The binder covers a largely hydrophobic surface, formed by helices and neighbouring loops and edged with charged side chains, on an antitoxin Xre-like helix-turn-helix domain-containing protein from Pseudomonas aeruginosa. It is a 93-residue minibinder that meets this target with its second and third helices.

Target sequence: MSALIKERPSADAVLAKAVLAAREQLGLTQLELAGIVGVDRSAISRWKTQGLRVDSKTGELALLLVRVYRALYALFGGPDQCLDRRQQLHFVG

Starting binder: DEIEKMFDKIEKLIDKILRKFPDNLTVRVILRVAKVLFKRLRKAVKKGKIKDSETRKEMKKILKLFKKVAKKEIGESVWESVKKLFEKMIKAI

The two are predicted to dock like this:
């Protein structure tokens, strides 16, 4: 893709981005994420370029993980409470 | 050593719940996240990197997460088993 105008991302690309952001914010390793959503670690490496199918079982689990992340954020409040790996996390450092 | 035995009991309870609700994707994701968080807490306690008061606080946060996102899915009886074990461990710490 070499166009100067940025295309709208697909739902699959948006989901991949959301679950990878949740991974970062929760401080999960790729191995841990793989175990949660039921894939091999290598599948996660491909999500940035290939997206994550929203109409798949893996996609369903990924959406639920994003929902769990949002619940944690809501429970423990604002930025820097439980999500920054450099600061003491409410769940463990 | 008593605290290690209680971590064992909590992890076994998580595994038991996962087996009881094998087709519930919400339970699957929530409990797999909880298992990761407990493993991290357990490691921090084992290495002496966290105080007892902080351990109790983290236990309460995880129980609150369970209540918000899991209680409805696992039912009152299973929820009470989770709550009872958590409260017992918090008292032991």
């Amino acid at each position: 893709m070499s166009a100067l105008i940025k295309e709208r991302p697909s739902a699959d690309a948006v989901l991949a981005k959301a679950v990878l952001a949740a991974r970062e914010q929760l401080g999960l390793t790729q191995l841990e994420l793989a175990g949660i959503v039921g894939v091999d670690r290598s599948a996660i490496s491909r999500w940035k370029t290939q997206g994550l199918r929203v109409d798949s079982k893996t996609g369903e689990l990924a959406l639920l993980l994003v929902r769990v992340y949002r619940a944690l954020y809501a429970l423990f409040g604002g930025p820097d409470q439980c999500l920054d790996r450099r600061q003491q996390l409410h769940f463990v450092g | 050593d008593e605290i290690e035995k209680m971590f064992d009991k909590i992890e076994k309870l998580i595994d038991k719940i996962l087996r009881k609700f094998p087709d519930n994707l919400t339970v699957r994701v929530i409990l797999r996240v909880a298992k990761v968080l407990f493993k991290r807490l357990r490691k921090a306690v084992k290495k002496g990197k966290i105080k007892d008061s902080e351990t109790r606080k983290e236990m309460k946060k995880i129980l609150k997460l369970f209540k918000k996102v899991a209680k409805k899915e696992i039912g009152e009886s299973v929820w009470e088993s989770v709550k009872k074990l958590f409260e017992k461990m918090i008292k032991a710490i």

All structures and binding effects here come from computation, not from measurement. Each variant is compared with the parent sequence, meaning the best design so far, and its mutations are carried forward only where stated. Target residues are always marked as such; all others belong to the binder.

Q: E58, on helix 3, only grazes target H90, F91 and V92. Is E58R expected to increase affinity?

A: No, little change is expected. The arginine lies against target H90 and G93 and hydrogen-bonds to the backbone of that histidine, but these contacts bring no evident benefit.

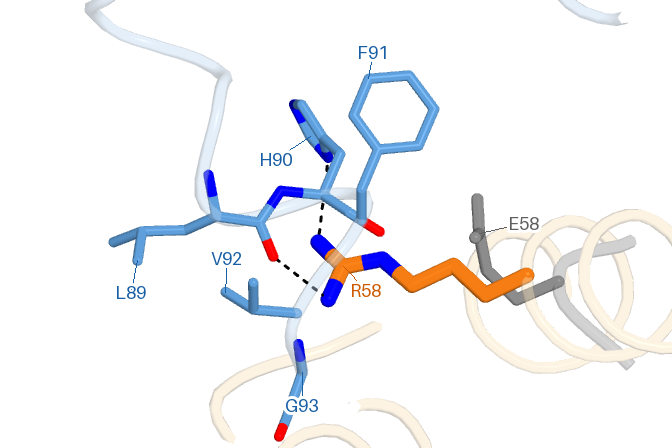
E58R, with the old side chain in gray, the new one in orange, and target H90, F91, V92 and G93 in blue. Only one of the repeated predictions is pictured each time, with dashes for its possible hydrogen bonds; the description keeps to bonds found in a majority of the models.

Q: R28 sits near the like charge of target K57, V29 nestles against target L61, L64 and L65, I30 brushes target V68, and K68 rests on target L75. Do R28Y, V29Y, I30Y and K68Y together improve predicted binding?

A: No, they make it far worse, and the binder cannot be placed reliably. Tyrosine may be too bulky for the space around V29, but no single mutation can be blamed.

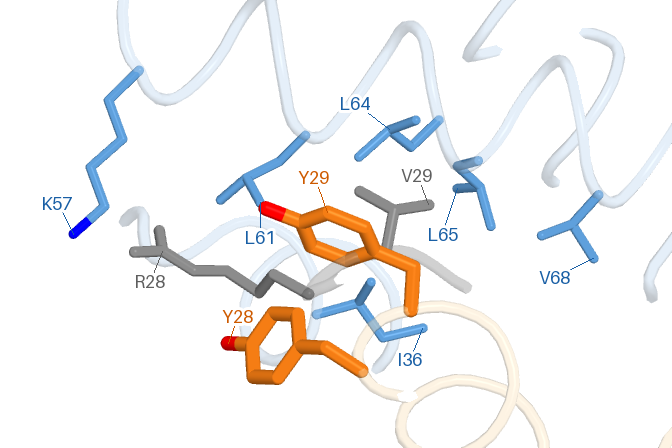
V29Y and R28Y beside target I36, K57, L61, L64 and L65.

Q: R40, on helix 2, forms a salt bridge with target E32, hydrogen-bonds to the backbone of target G27 and touches target V92. Does R40Y leave modelled binding better or worse?

A: Far worse, with no trustworthy model of the complex. Tyrosine has no positive charge, so losing the salt bridge is a likely cause.

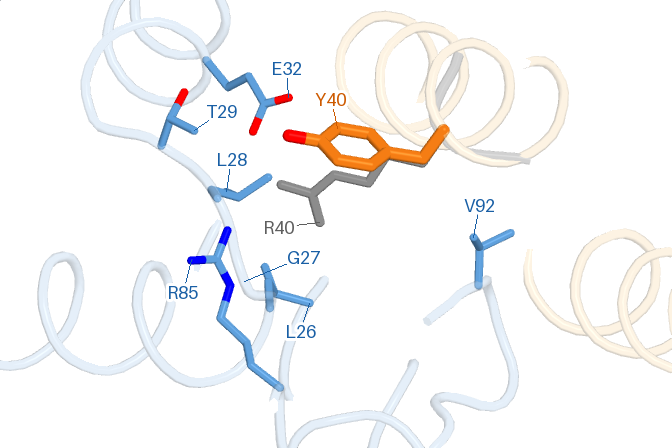
R40Y, laid onto the parent's pose, near target G27, E32 and V92.

Q: R32, on helix 2, hydrogen-bonds to the backbone of target G35 and I36 and leans on the latter. How does R32K stack up against the parent sequence?

A: Roughly level in predicted binding. Lysine keeps the bond to target G35 and the packing on target I36, which seems to make it an adequate substitute. R28 also comes to touch target L61.

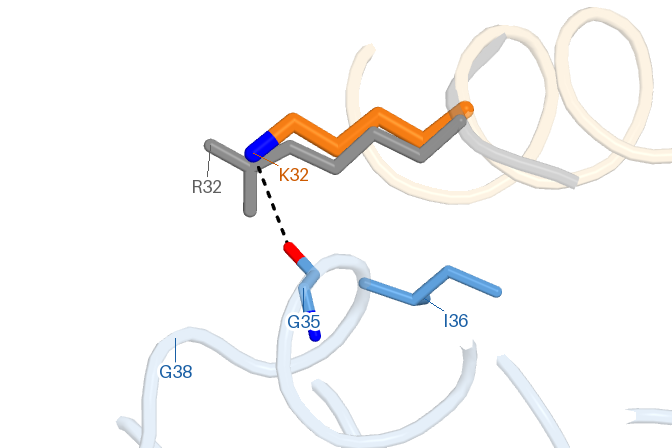
R32K next to target G35 and I36.

Q: L41, on helix 2, has only a glancing contact with target V92. Imagine a binder that differs from the parent sequence only by L41I. How would its affinity compare?

A: It is predicted to be comparable. Isoleucine makes no lasting target contact, suggesting a peripheral position. R28 is no longer close to target K57, without apparent gain.

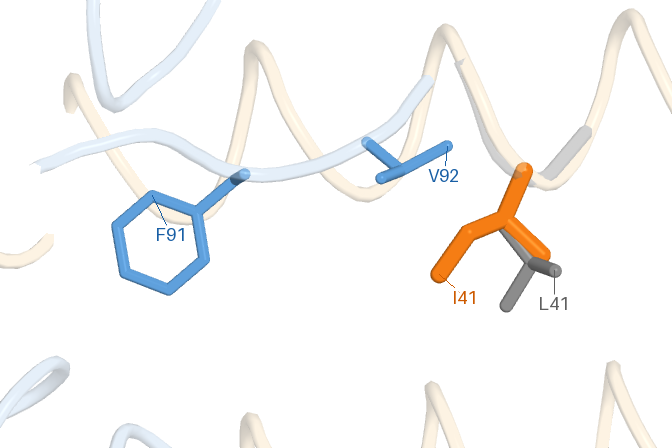
L41I with target F91 and V92.

Q: On helix 2, V36 touches target E32 while R40 engages target G27, E32 and V92; on helix 3, V69 skims target A71. Does the variant with V36I, R40K and V69E show enhanced computed affinity?

A: Yes, and it becomes the parent sequence. The larger isoleucine spans target L28, E32 and I36. K40 keeps the salt bridge and backbone hydrogen bond, though not the contact with target V92. E69 pairs with positively charged target R67 and rests on target A71. Fuller packing and the new salt bridge may both help, but their shares cannot be separated.

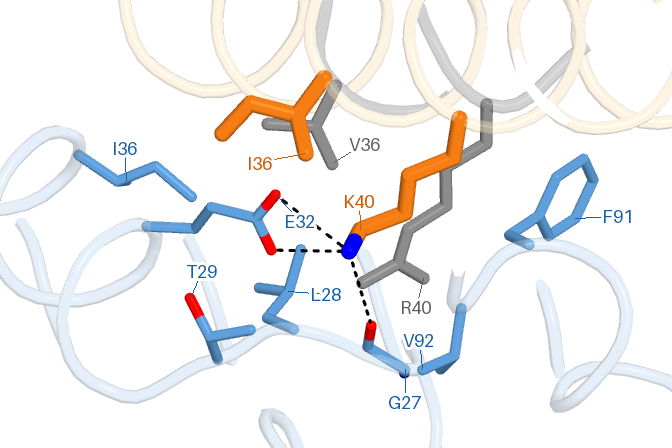
R40K and V36I among target G27, L28, E32 and I36.

Q: In this parent sequence, R32 leans on target I36 without its earlier hydrogen bonds. Is R32K expected to increase affinity here?

A: Yes, an increase is expected, and the mutation is kept. Lysine retains the packing and bonds to the backbone of target G35, while R28 gains contact with target L61. The same mutation was neutral before, perhaps because arginine was then already making the bond that lysine now restores.

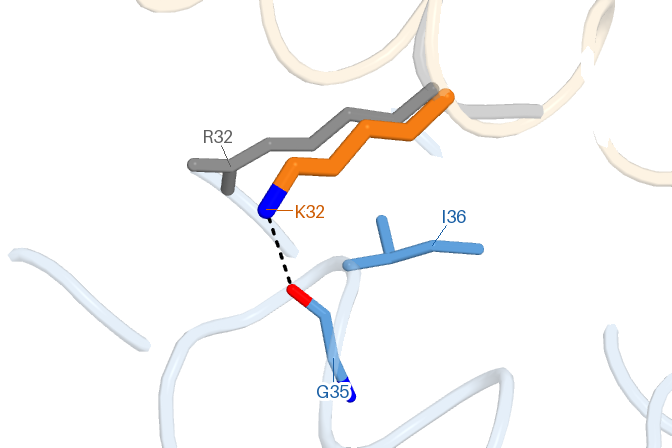
R32K alongside target G35 and I36.

Q: I50, in a loop, and S53, E58 and I62, on helix 3, currently make no consistent target contact. Do I50V, S53A, E58R and I62L make the binder stick better in the model?

A: Yes, predicted binding improves, and all four are carried forward. R58 lies against target F76 and F91 and bonds to the latter's backbone, and L62 also meets target F91. K40 reaches target V92 and K61 engages target L75, while K68 lets go of target A71 and L75. Since V50 and A53 stay out of contact, packing around the phenylalanines is the likelier explanation, although E58R alone did not help the starting design.

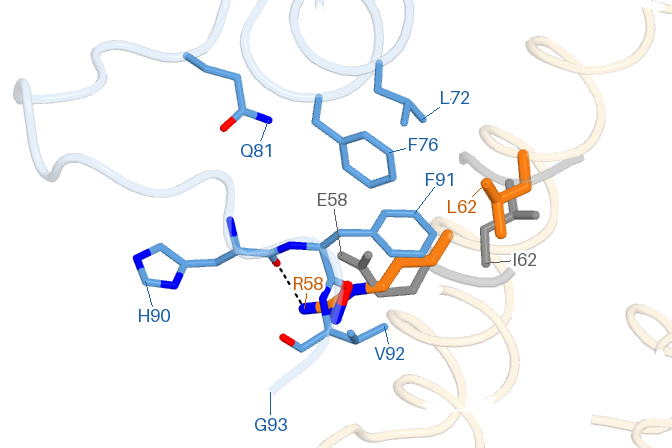
E58R and I62L near target L72, F76 and F91.

Q: T26, on helix 2, lightly brushes target L64 and R67. Is predicted binding better or worse with T26I?

A: Worse. Isoleucine settles against target L64, but R58 loses its hold on target F76 and F91. The local gain may come at the cost of fit elsewhere.

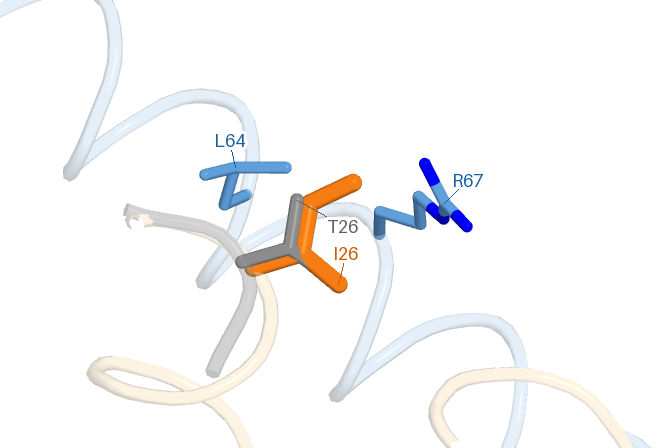
T26I beside target L64 and R67.

Q: L62, on helix 3, rests against target F91. Where does L62K stand relative to the parent sequence?

A: Far behind it in predicted binding. The binder shifts, and K62 meets target L75 instead. L37 and F66 find new contacts, but K40 loses target V92 and R58 loses target F76. A charge is probably costly to accommodate in this hydrophobic patch.

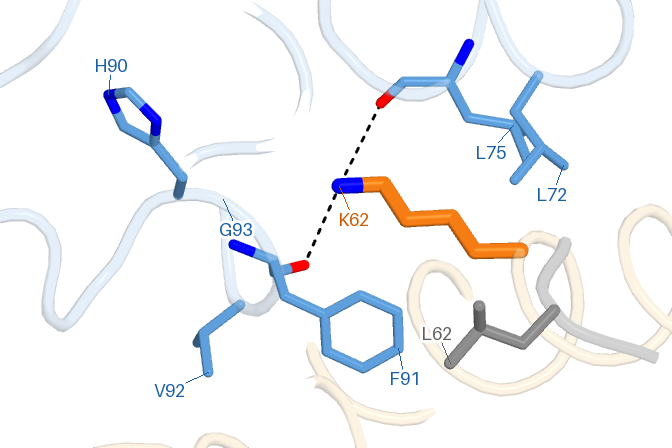
L62K with target L72, L75 and F91.

Q: I30, on helix 2, only just reaches target V68. If I30T is the sole change, how does affinity compare?

A: It is predicted to be higher, and I30T joins the parent sequence. Threonine's contact is just as faint. Elsewhere, L37 gains target L72 and K68 gains target A71, while R58 loses target F76 and the backbone bonds to target F91 and L75 disappear. These mixed changes do not clearly explain the gain.

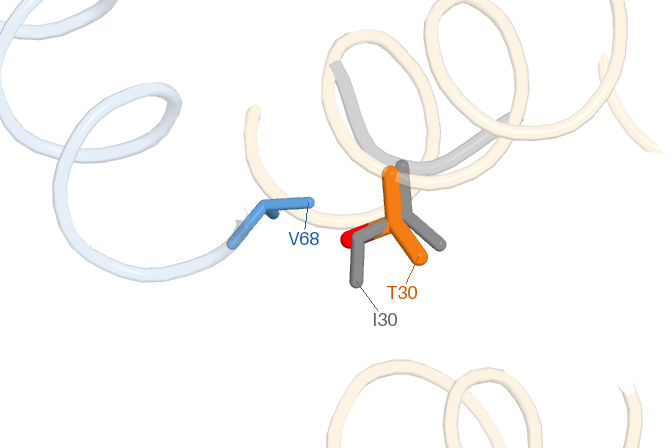
I30T next to target V68.

Q: L37, on helix 2, fits against target L72 and F91. Does L37Y enhance computed affinity?

A: No, it is greatly diminished. Tyrosine keeps target F91 but trades target L72 for target F76. Its rigid ring and polar hydroxyl probably suit this hydrophobic space less well than leucine does.

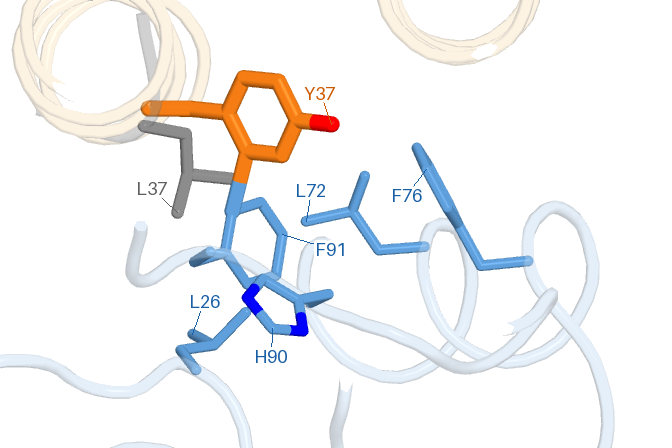
L37Y among target L72, F76 and F91.

Q: R28 lies by target K57 and L61, R58 engages target H90 and F91, K61 touches target F76, and K64 touches target L75. Are R28I, R58H, K61W and K64I expected to raise affinity?

A: No, essentially no change is expected. I28 leaves the interface, while H58, W61 and I64 keep the packing partners of their predecessors. The hydrocarbon stems of the lysines may already supply what this edge needs.

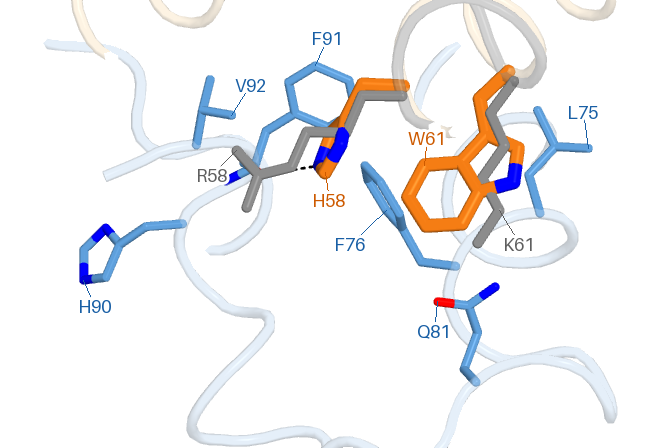
R58H and K61W near target L75, F76 and F91.

Q: Binder I36 contacts target L28, E32 and I36, K61 contacts target F76, and binder L65 contacts target V68 and L72. Do I36M, K61R and L65I improve predicted binding?

A: No, it becomes far worse, and no dependable binding arrangement emerges. Each mutation preserves chemical character, so side-chain shape may matter, though the responsible position is unknown.

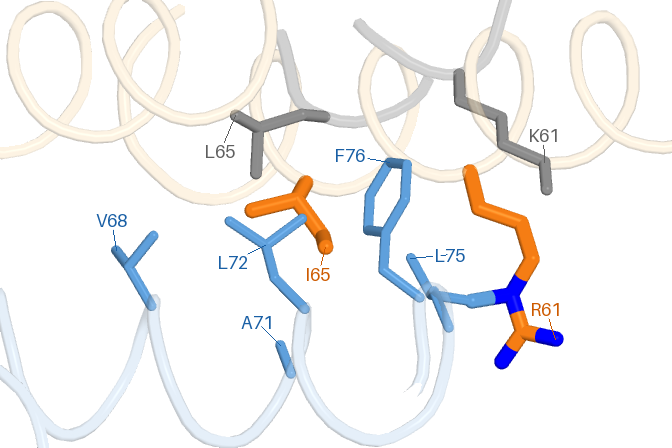
L65I and K61R with target V68, L72, L75 and F76.

Q: L37 meets target L72 and F91, K61 and K64 rest on target F76 and L75 respectively, and E69 pairs with target R67 and touches target A71. Do L37I, K61Y, K64I and E69D leave modelled binding better or worse?

A: Worse. Y61 and I64 keep their partners, but I37 loses target L72 and the shorter D69 loses the salt bridge. Either loss could contribute.

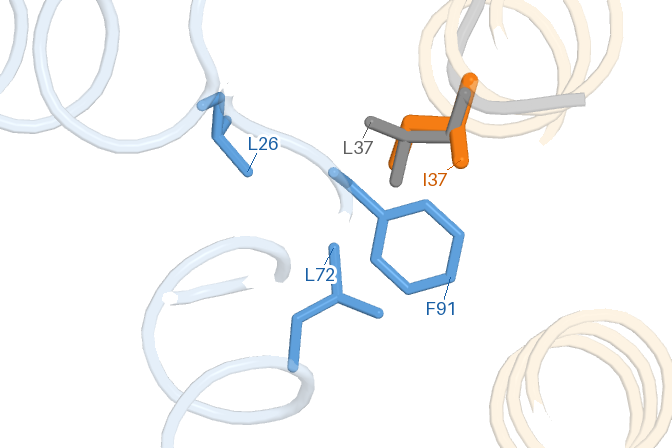
L37I beside target L26, L72 and F91.

Q: I10, on helix 1, is off the interface; R28 lies by target K57 and L61, R58 by target H90 and F91, and K61 by target F76. How does the variant with I10L, R28Q, R58A and K61A measure up?

A: Roughly level in predicted binding. L10 and Q28 make no stable target contact, A61 still meets target F76, and A58 only grazes it. L37 loses target L72 and E69 loses target A71. The long side chains at 58 and 61 may be dispensable, or gains and losses may cancel.

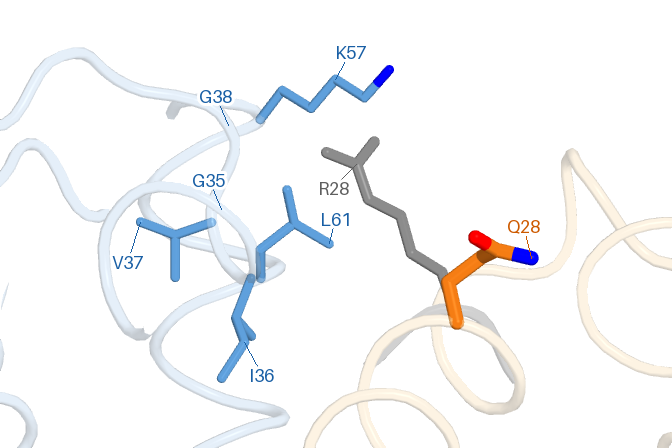
R28Q near target K57 and L61.

Q: Binder I36, on helix 2, sits against target L28, E32 and I36. Suppose I36K is the only difference from the parent sequence. How would affinity compare?

A: It is predicted to be much lower. K36 forms a salt bridge with target E32, but K40 loses its own, and the contact from position 36 to target I36 is gone. The lysine appears to take its neighbour's partner while giving up hydrophobic packing.

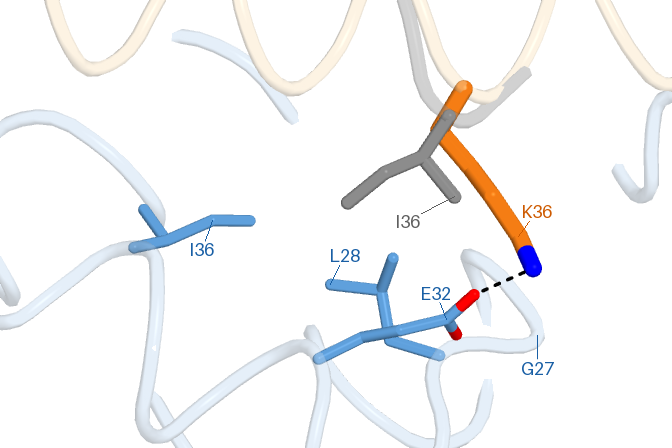
I36K among target L28, E32 and I36.

Q: R28, on helix 2, touches target L61 and lies close to the positive charge of target K57. Does R28Q alone enhance computed affinity?

A: Yes, and it is kept. Glutamine makes no persistent target contact, and K61 regains its bond to the backbone of target L75. Relief of charge repulsion is a plausible reason, but earlier variants that removed this pairing came out level, so their other mutations would have to have masked the benefit.

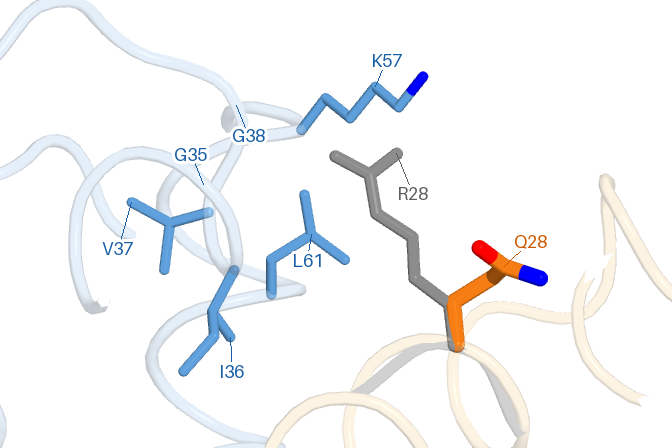
R28Q with target I36, K57 and L61.

Q: K68, on helix 3, rests on target A71, while I17 on helix 1 and E87 on helix 4 lie outside the interface. Are I17V, K68I and E87D expected to increase affinity?

A: No, it is expected to stay about the same. I68 meets target L75 instead, apparently an even trade, and V17 and D87 remain out of contact.

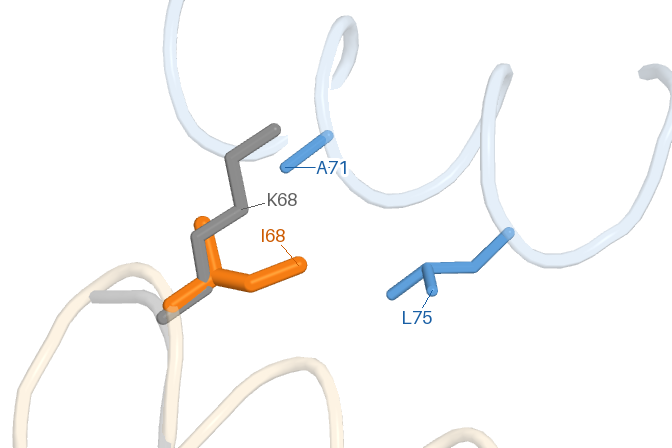
K68I beside target A71 and L75.

The best design overall is the parent sequence reached with R28Q. It carries R28Q, I30T, R32K, V36I, R40K, I50V, S53A, E58R, I62L and V69E, has a confidently modelled interface, and is predicted to bind far better than the starting design.

Final binder: DEIEKMFDKIEKLIDKILRKFPDNLTVQVTLKVAKILFKKLRKAVKKGKVKDAETRKRMKKLLKLFKKEAKKEIGESVWESVKKLFEKMIKAI

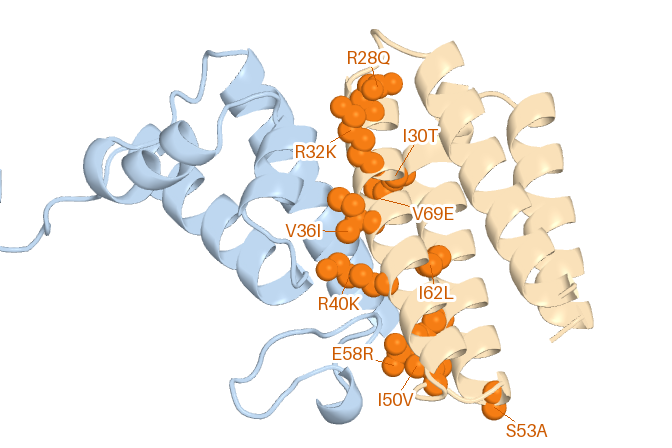
The final complex, with the target in pale blue, the binder in pale orange, and side chains that differ from the start as orange spheres.

For this target, the predictions favor a centre of small and medium aliphatic side chains. L25 and V29 cover the area around target L61, V33 and binder L65 meet target V68, and binder I36 spans target L28, E32 and I36. Leucine is preferred at 37, against target L72 and F91, and at 62, although L62 has no steady contact in the final model.

Around that centre, they favor well-matched polar groups: lysine at 32 for the backbone of target G35, lysine at 40 for target G27 and E32, and glutamate at 69 to reach target R67. Neutral glutamine is favored at 28, near target K57, and threonine at 30 for reasons that remain unclear. Positions 58, 61, 64 and 68 appear more tolerant, with no predicted gain from the hydrophobic replacements tried.

The predictions argue against lysine at 36 or 62, tyrosine at 37 or 40, and isoleucine at 26. Less certainly, because the mutations came in groups, they also disfavor crowding tyrosines around 29, shortening E69, and reshaping the side chains at 36 and 65.